The target is retinoic acid receptor responder protein 2 from Pelobates.

Target sequence: MTRFTGAPWMVCVLLSLTVYAEIPKNELTDRQTQAVNIVMEHFHKREHIQNAFNVFSITEATETEFSAGAFVHLQFTLKPTTCRKHQWKQPDCKITKDPRSFHCLACFKFQYGSHQVMSEVKDCVLQRHLSAERKQKWTESCSEVKHKDERPGLLLPGVYSFLKSGNQ

Starting nanobody, numbered sequentially along the chain: QVQLVESGGALVQPGGSLRLSCAASGFTARHYVVRWYRQAPGKEREWVAGMNTLFSSISYEDSVKGRFTISRDDARNTVYLQMNSLKPEDTAVYYCNVENEDEYWGQGTQVTVSS

All structures and effects described here come from a structural model, so they are plausible predictions that no measurement has verified.

The first variant is A29M+L54V. Binder A29 in CDR1 only grazes target N26, while L54 in CDR2 packs against target L28 and V55. Predicted affinity falls sharply relative to the parent, meaning the best design so far, here the starting one. The model finds no reliable pose. Valine may be too short for that hydrophobic patch, or methionine too bulky for its place, but the effects cannot be separated.

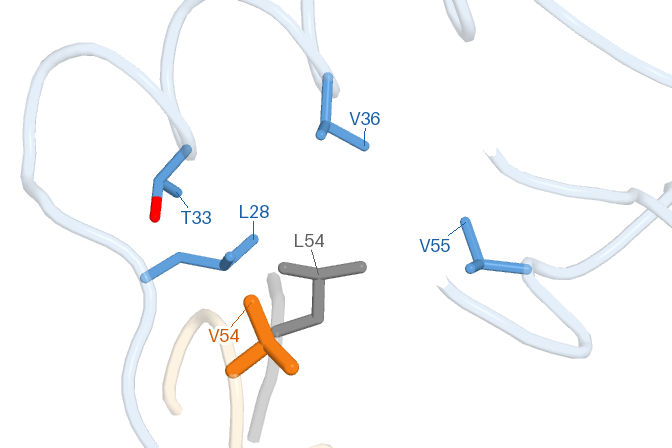
L54V laid onto the parent's pose near target L28, T33, V36 and V55, with the old side chain gray, the new one orange and target residues blue. Each close-up shows one of several predicted models, with close polar atoms joined by dashes; the discussion ignores those that don't recur across predictions.

R30S replaces a CDR1 arginine that rests against target N26 and I58. In silico, it looks like a wash, and the parent stays. Serine loses I58 but keeps N26 and adds a backbone-to-backbone hydrogen bond with it, perhaps an even trade.

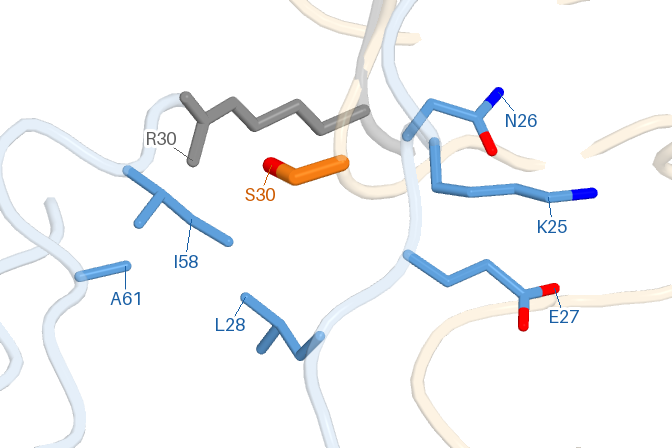
R30S with target N26, E27, L28 and I58.

T28R changes a CDR1 threonine that only brushes target N26. It likely makes a tighter binder and becomes the parent. Arginine touches N26 just as lightly, so the contacts do not explain the gain.

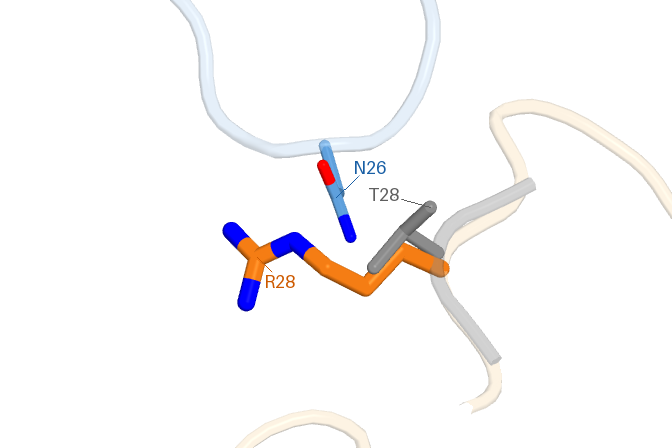
T28R beside target N26.

R35F replaces an arginine that hydrogen-bonds to the backbone of target P91 and C93, despite lying near the like charge of target K94. Predicted affinity drops steeply, no dependable pose emerges, and the variant is dropped. Phenylalanine cannot donate hydrogen bonds to backbone carbonyls, so the binder probably loses an anchor on this target loop.

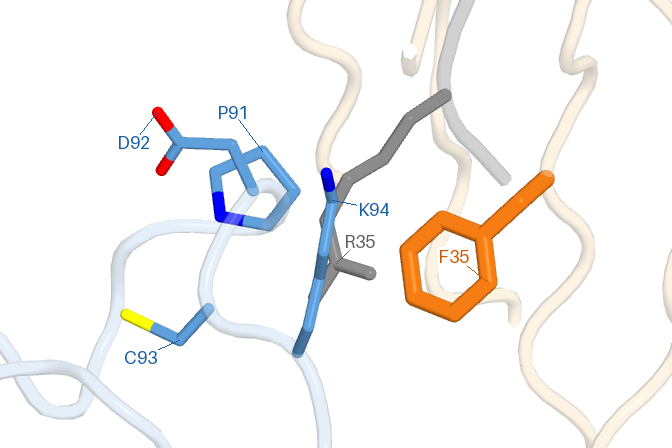
R35F with target P91, D92, C93 and K94.

N52H alters a CDR2 asparagine that packs against target P91. Computationally, this looks like a major upgrade, and it is carried forward. Histidine keeps P91 while also packing against and hydrogen-bonding to target N54. Binder E99 also regains its starting contact with target I95. The ring seems well suited to this spot, offering a flat face to the proline and a polar nitrogen to the neighboring strand.

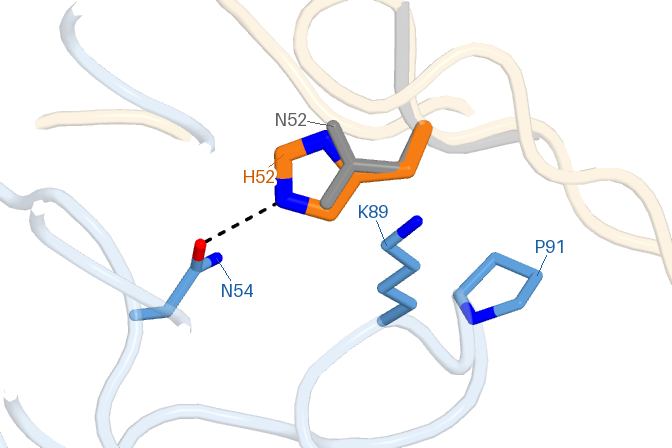
N52H with target N54, K89 and P91, the old binder laid onto the new pose.

In R28L+R35V, binder R28 has no persistent target contact in the current parent, while R35 bonds to the backbone of target P91 and C93. The pair likely makes a much looser binder and is discarded. Binder L28 is also out of contact, and V35 barely reaches P91. Binder E99 exchanges its packing on target I95 for a salt bridge with target K94. The lost backbone bonds are the likelier cause, though the pairing leaves that open.

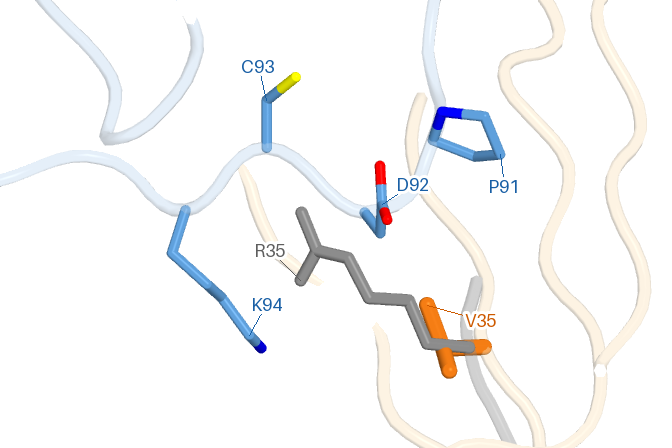
R35V with target P91, D92, C93 and K94.

S57G removes a CDR2 serine side chain that packs against target K89, at a position that also hydrogen-bonds to that residue's backbone. Predicted affinity decreases, so the serine stays. Glycine only skims target K89 and P91. Having no side chain probably costs contact and may leave CDR2 more flexible.

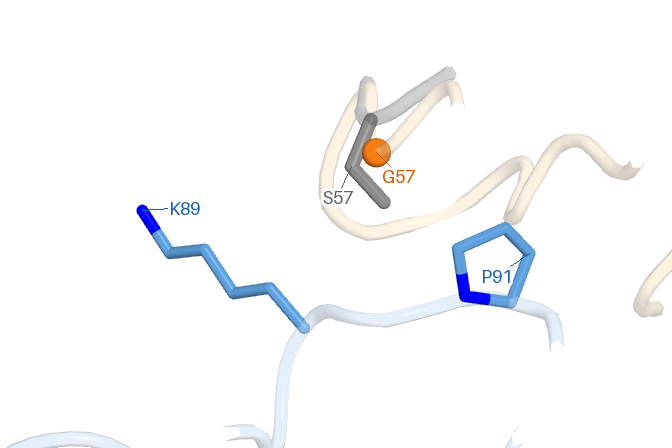
S57G with target K89 and P91.

R35I puts a branched hydrophobic residue in place of the arginine bonded to target P91 and C93. The model shows a downgrade, and the parent is unchanged. Isoleucine makes only glancing contact with target P91 and K94, and binder E99 loses target I95. Removing the positive charge near K94 apparently does not pay for the missing hydrogen bonds.

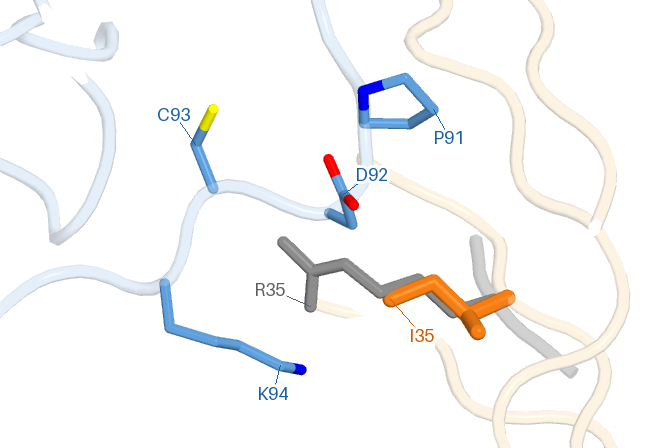
R35I with target P91, D92, C93 and K94.

F55T+S57V changes two CDR2 residues. Binder F55 packs against target M40, W88 and K89, and binder S57 contacts K89 and bonds to its backbone. Together the replacements likely give a tighter binder, which becomes the parent.

The pose shifts. Threonine gives up M40, keeps W88 and K89, and now supplies the hydrogen bond to the K89 backbone, while valine packs against K89 and P91. Binder S59 gains a hydrogen bond to target Q90, and binder R72 loses a salt bridge with target E27. Moving the polar group to position 55 may free position 57 for nonpolar packing, but neither replacement can be credited alone.

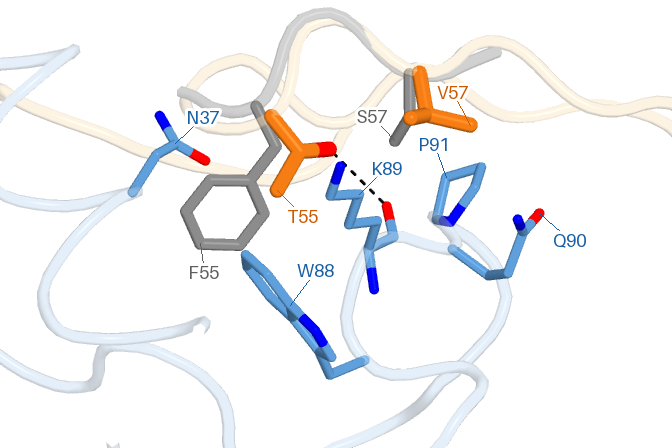
F55T+S57V with target N37, W88, K89, Q90 and P91, the old binder laid onto the new pose.

R28T+E101F involves binder R28, which lightly touches target N26, and E101 in CDR3, which lies against target F56 and S57. Affinity is predicted to decrease, and the pair is not kept. The pose moves, with threonine still only grazing N26. Phenylalanine packs against F56 and forms a backbone-to-backbone hydrogen bond with it, but loses target S57. This variant alone cannot show which replacement is responsible.

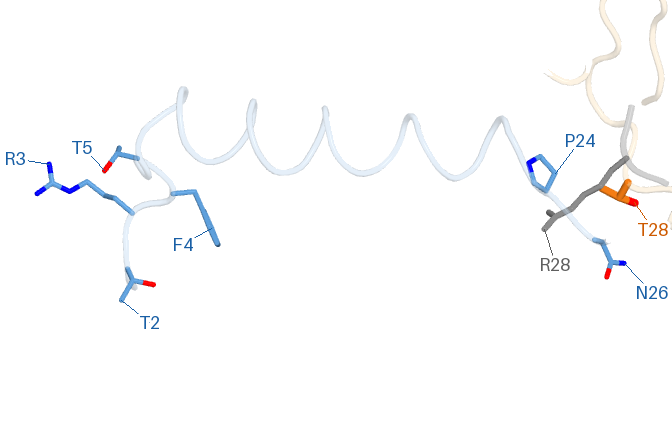
R28T, from the paired variant, with target residues including P24 and N26.

R28T alone changes only the arginine at the fringe of target N26. In silico, it makes no clear difference, so R28 remains. A backbone hydrogen bond forms with N26, and binder R72 recovers its salt bridge with target E27. This points to E101F as the source of the previous loss, perhaps because its ring fits the target strand poorly. It also suggests that the earlier benefit of R28 is uncertain or depends on the rest of the design.

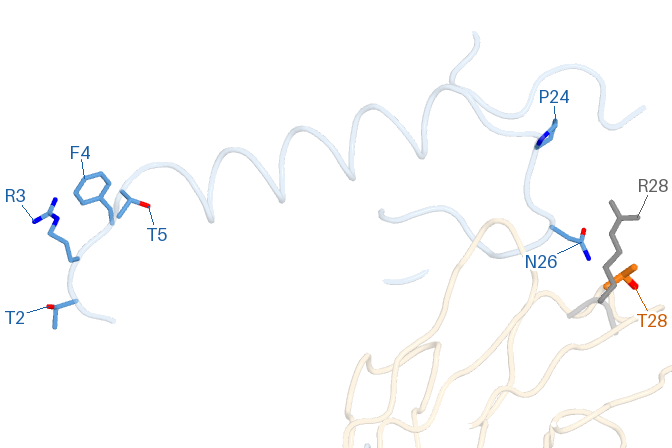
R28T on its own, with target residues including P24 and N26.

R35S substitutes a small polar residue for the arginine that reaches the backbone of target P91 and C93. It likely makes a far looser binder and is set aside. Serine scarcely touches P91, the pose shifts, and binder E99 loses both its packing on target I95 and its hydrogen bond to that backbone. Polarity alone seems insufficient without arginine's reach.

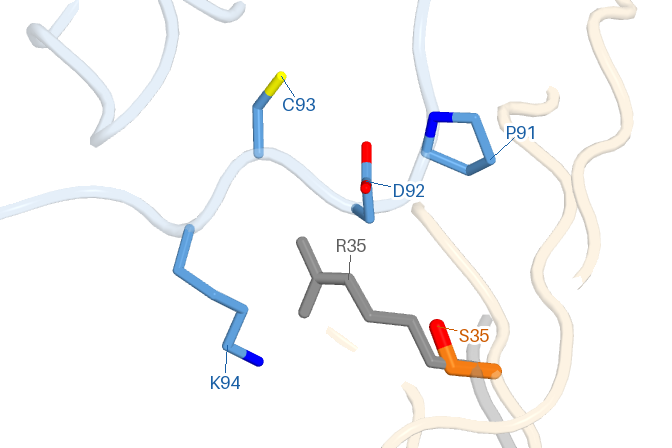
R35S with target P91, D92, C93 and K94.

G26F+S56Y places aromatic rings at two binder positions with no lasting target contact. Predicted affinity is maintained, and the parent stands. F26 remains out of contact, while Y56 packs against T33 on a target helix. That extra contact may be too peripheral to matter.

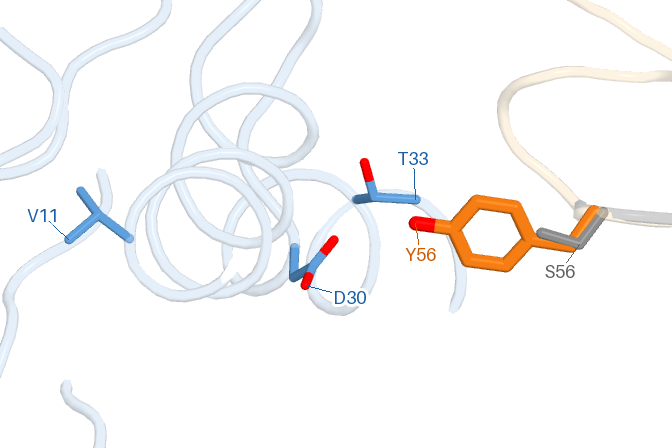
S56Y with target V11, D30 and T33.

F27Y+R35Y changes binder F27, which has no regular target contact, and again R35, the partner of the target P91 and C93 backbone. The computed result is a severe downgrade with no trustworthy pose, and neither replacement is kept. F27Y may contribute, but the result resembles R35F, suggesting that a hydroxyl does not let an aromatic ring stand in for arginine.

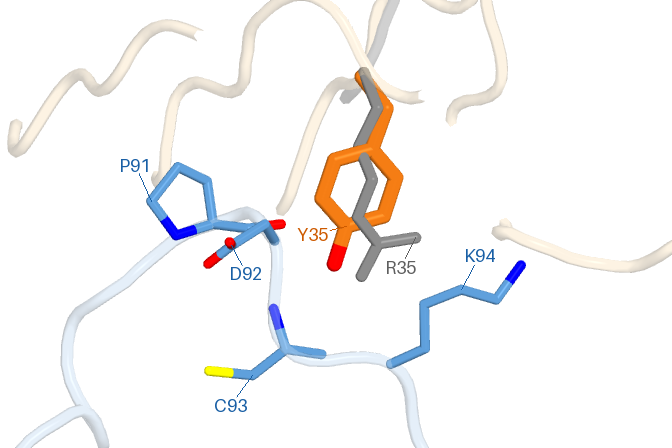
R35Y laid onto the parent's pose, with target P91, D92, C93 and K94.

S59F replaces a CDR2 serine that hydrogen-bonds to target Q90 and packs against target P91. It likely loosens binding greatly, so serine is retained. Phenylalanine touches both residues, but the hydrogen bond disappears and the pose shifts. The ring is probably too large to sit this close to the target loop without displacing the binder.

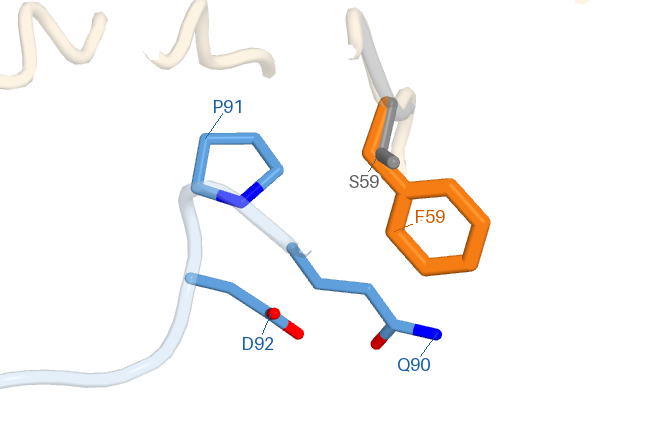
S59F with target Q90, P91 and D92.

R30T replaces an arginine that now packs against target L28 and I58. Predicted affinity holds about level, leaving the parent in place. Threonine contacts target N26 and L28, while binder H31 loses its hydrogen bond to the backbone of target V55. As with R30S, this edge of the interface appears to accept a small polar residue.

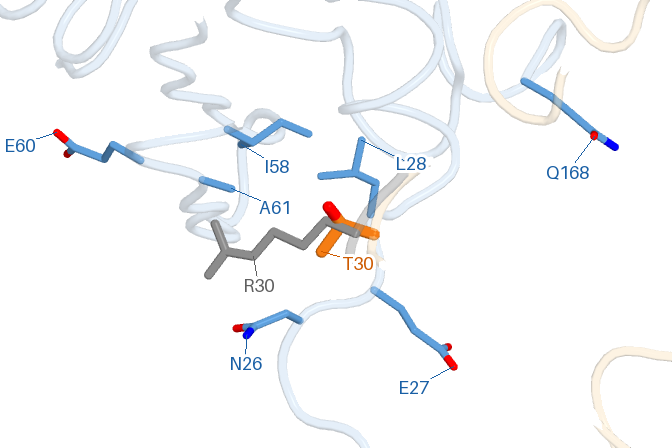
R30T with target N26, E27, L28 and I58.

The best design overall carries T28R+N52H+F55T+S57V. It has a confidently modelled interface and is predicted to bind much better than the starting nanobody.

Final sequence: QVQLVESGGALVQPGGSLRLSCAASGFRARHYVVRWYRQAPGKEREWVAGMHTLTSVISYEDSVKGRFTISRDDARNTVYLQMNSLKPEDTAVYYCNVENEDEYWGQGTQVTVSS

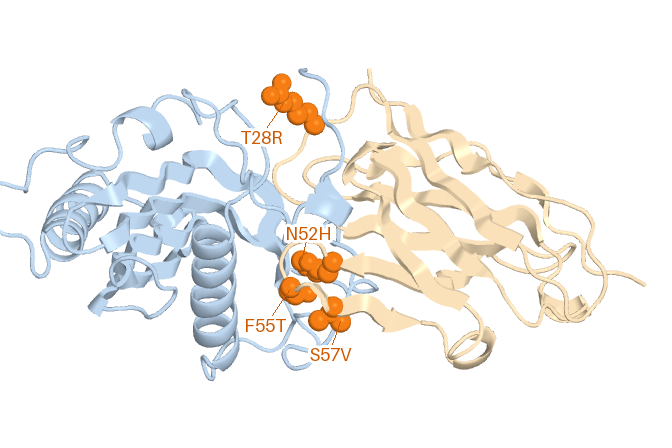
The whole final complex, with the target pale blue, the binder pale orange and side chains that differ from the start as orange spheres.

The predictions favor a binder that holds the target loop from W88 to I95 through both backbone hydrogen bonds and close packing. The clearest preference is for arginine at binder position 35, reaching the backbone of target P91 and C93. Every aromatic, branched or small polar alternative tried there, alone or paired, lowers predicted affinity. Histidine at position 52, spanning target P91 and N54, gives the largest modelled gain. Threonine at 55 and valine at 57 are favored as a pair against target W88, K89 and P91, and position 59 appears to need a small polar side chain for target Q90.

Other contacts in the final model are worth preserving, although they are not tested individually. Binder V33 and W47 pack against target P91 and D92, E99 holds target I95, and E103 forms a salt bridge with target K94. Binder H31, L54 and E101 cover the target strand from V55 to I58.

The predictions argue against glycine at binder position 57, phenylalanine at 59 and probably at 101, and the A29M+L54V combination. Positions 26, 28, 30 and 56 look more tolerant, but new contacts there bring no clear predicted gain.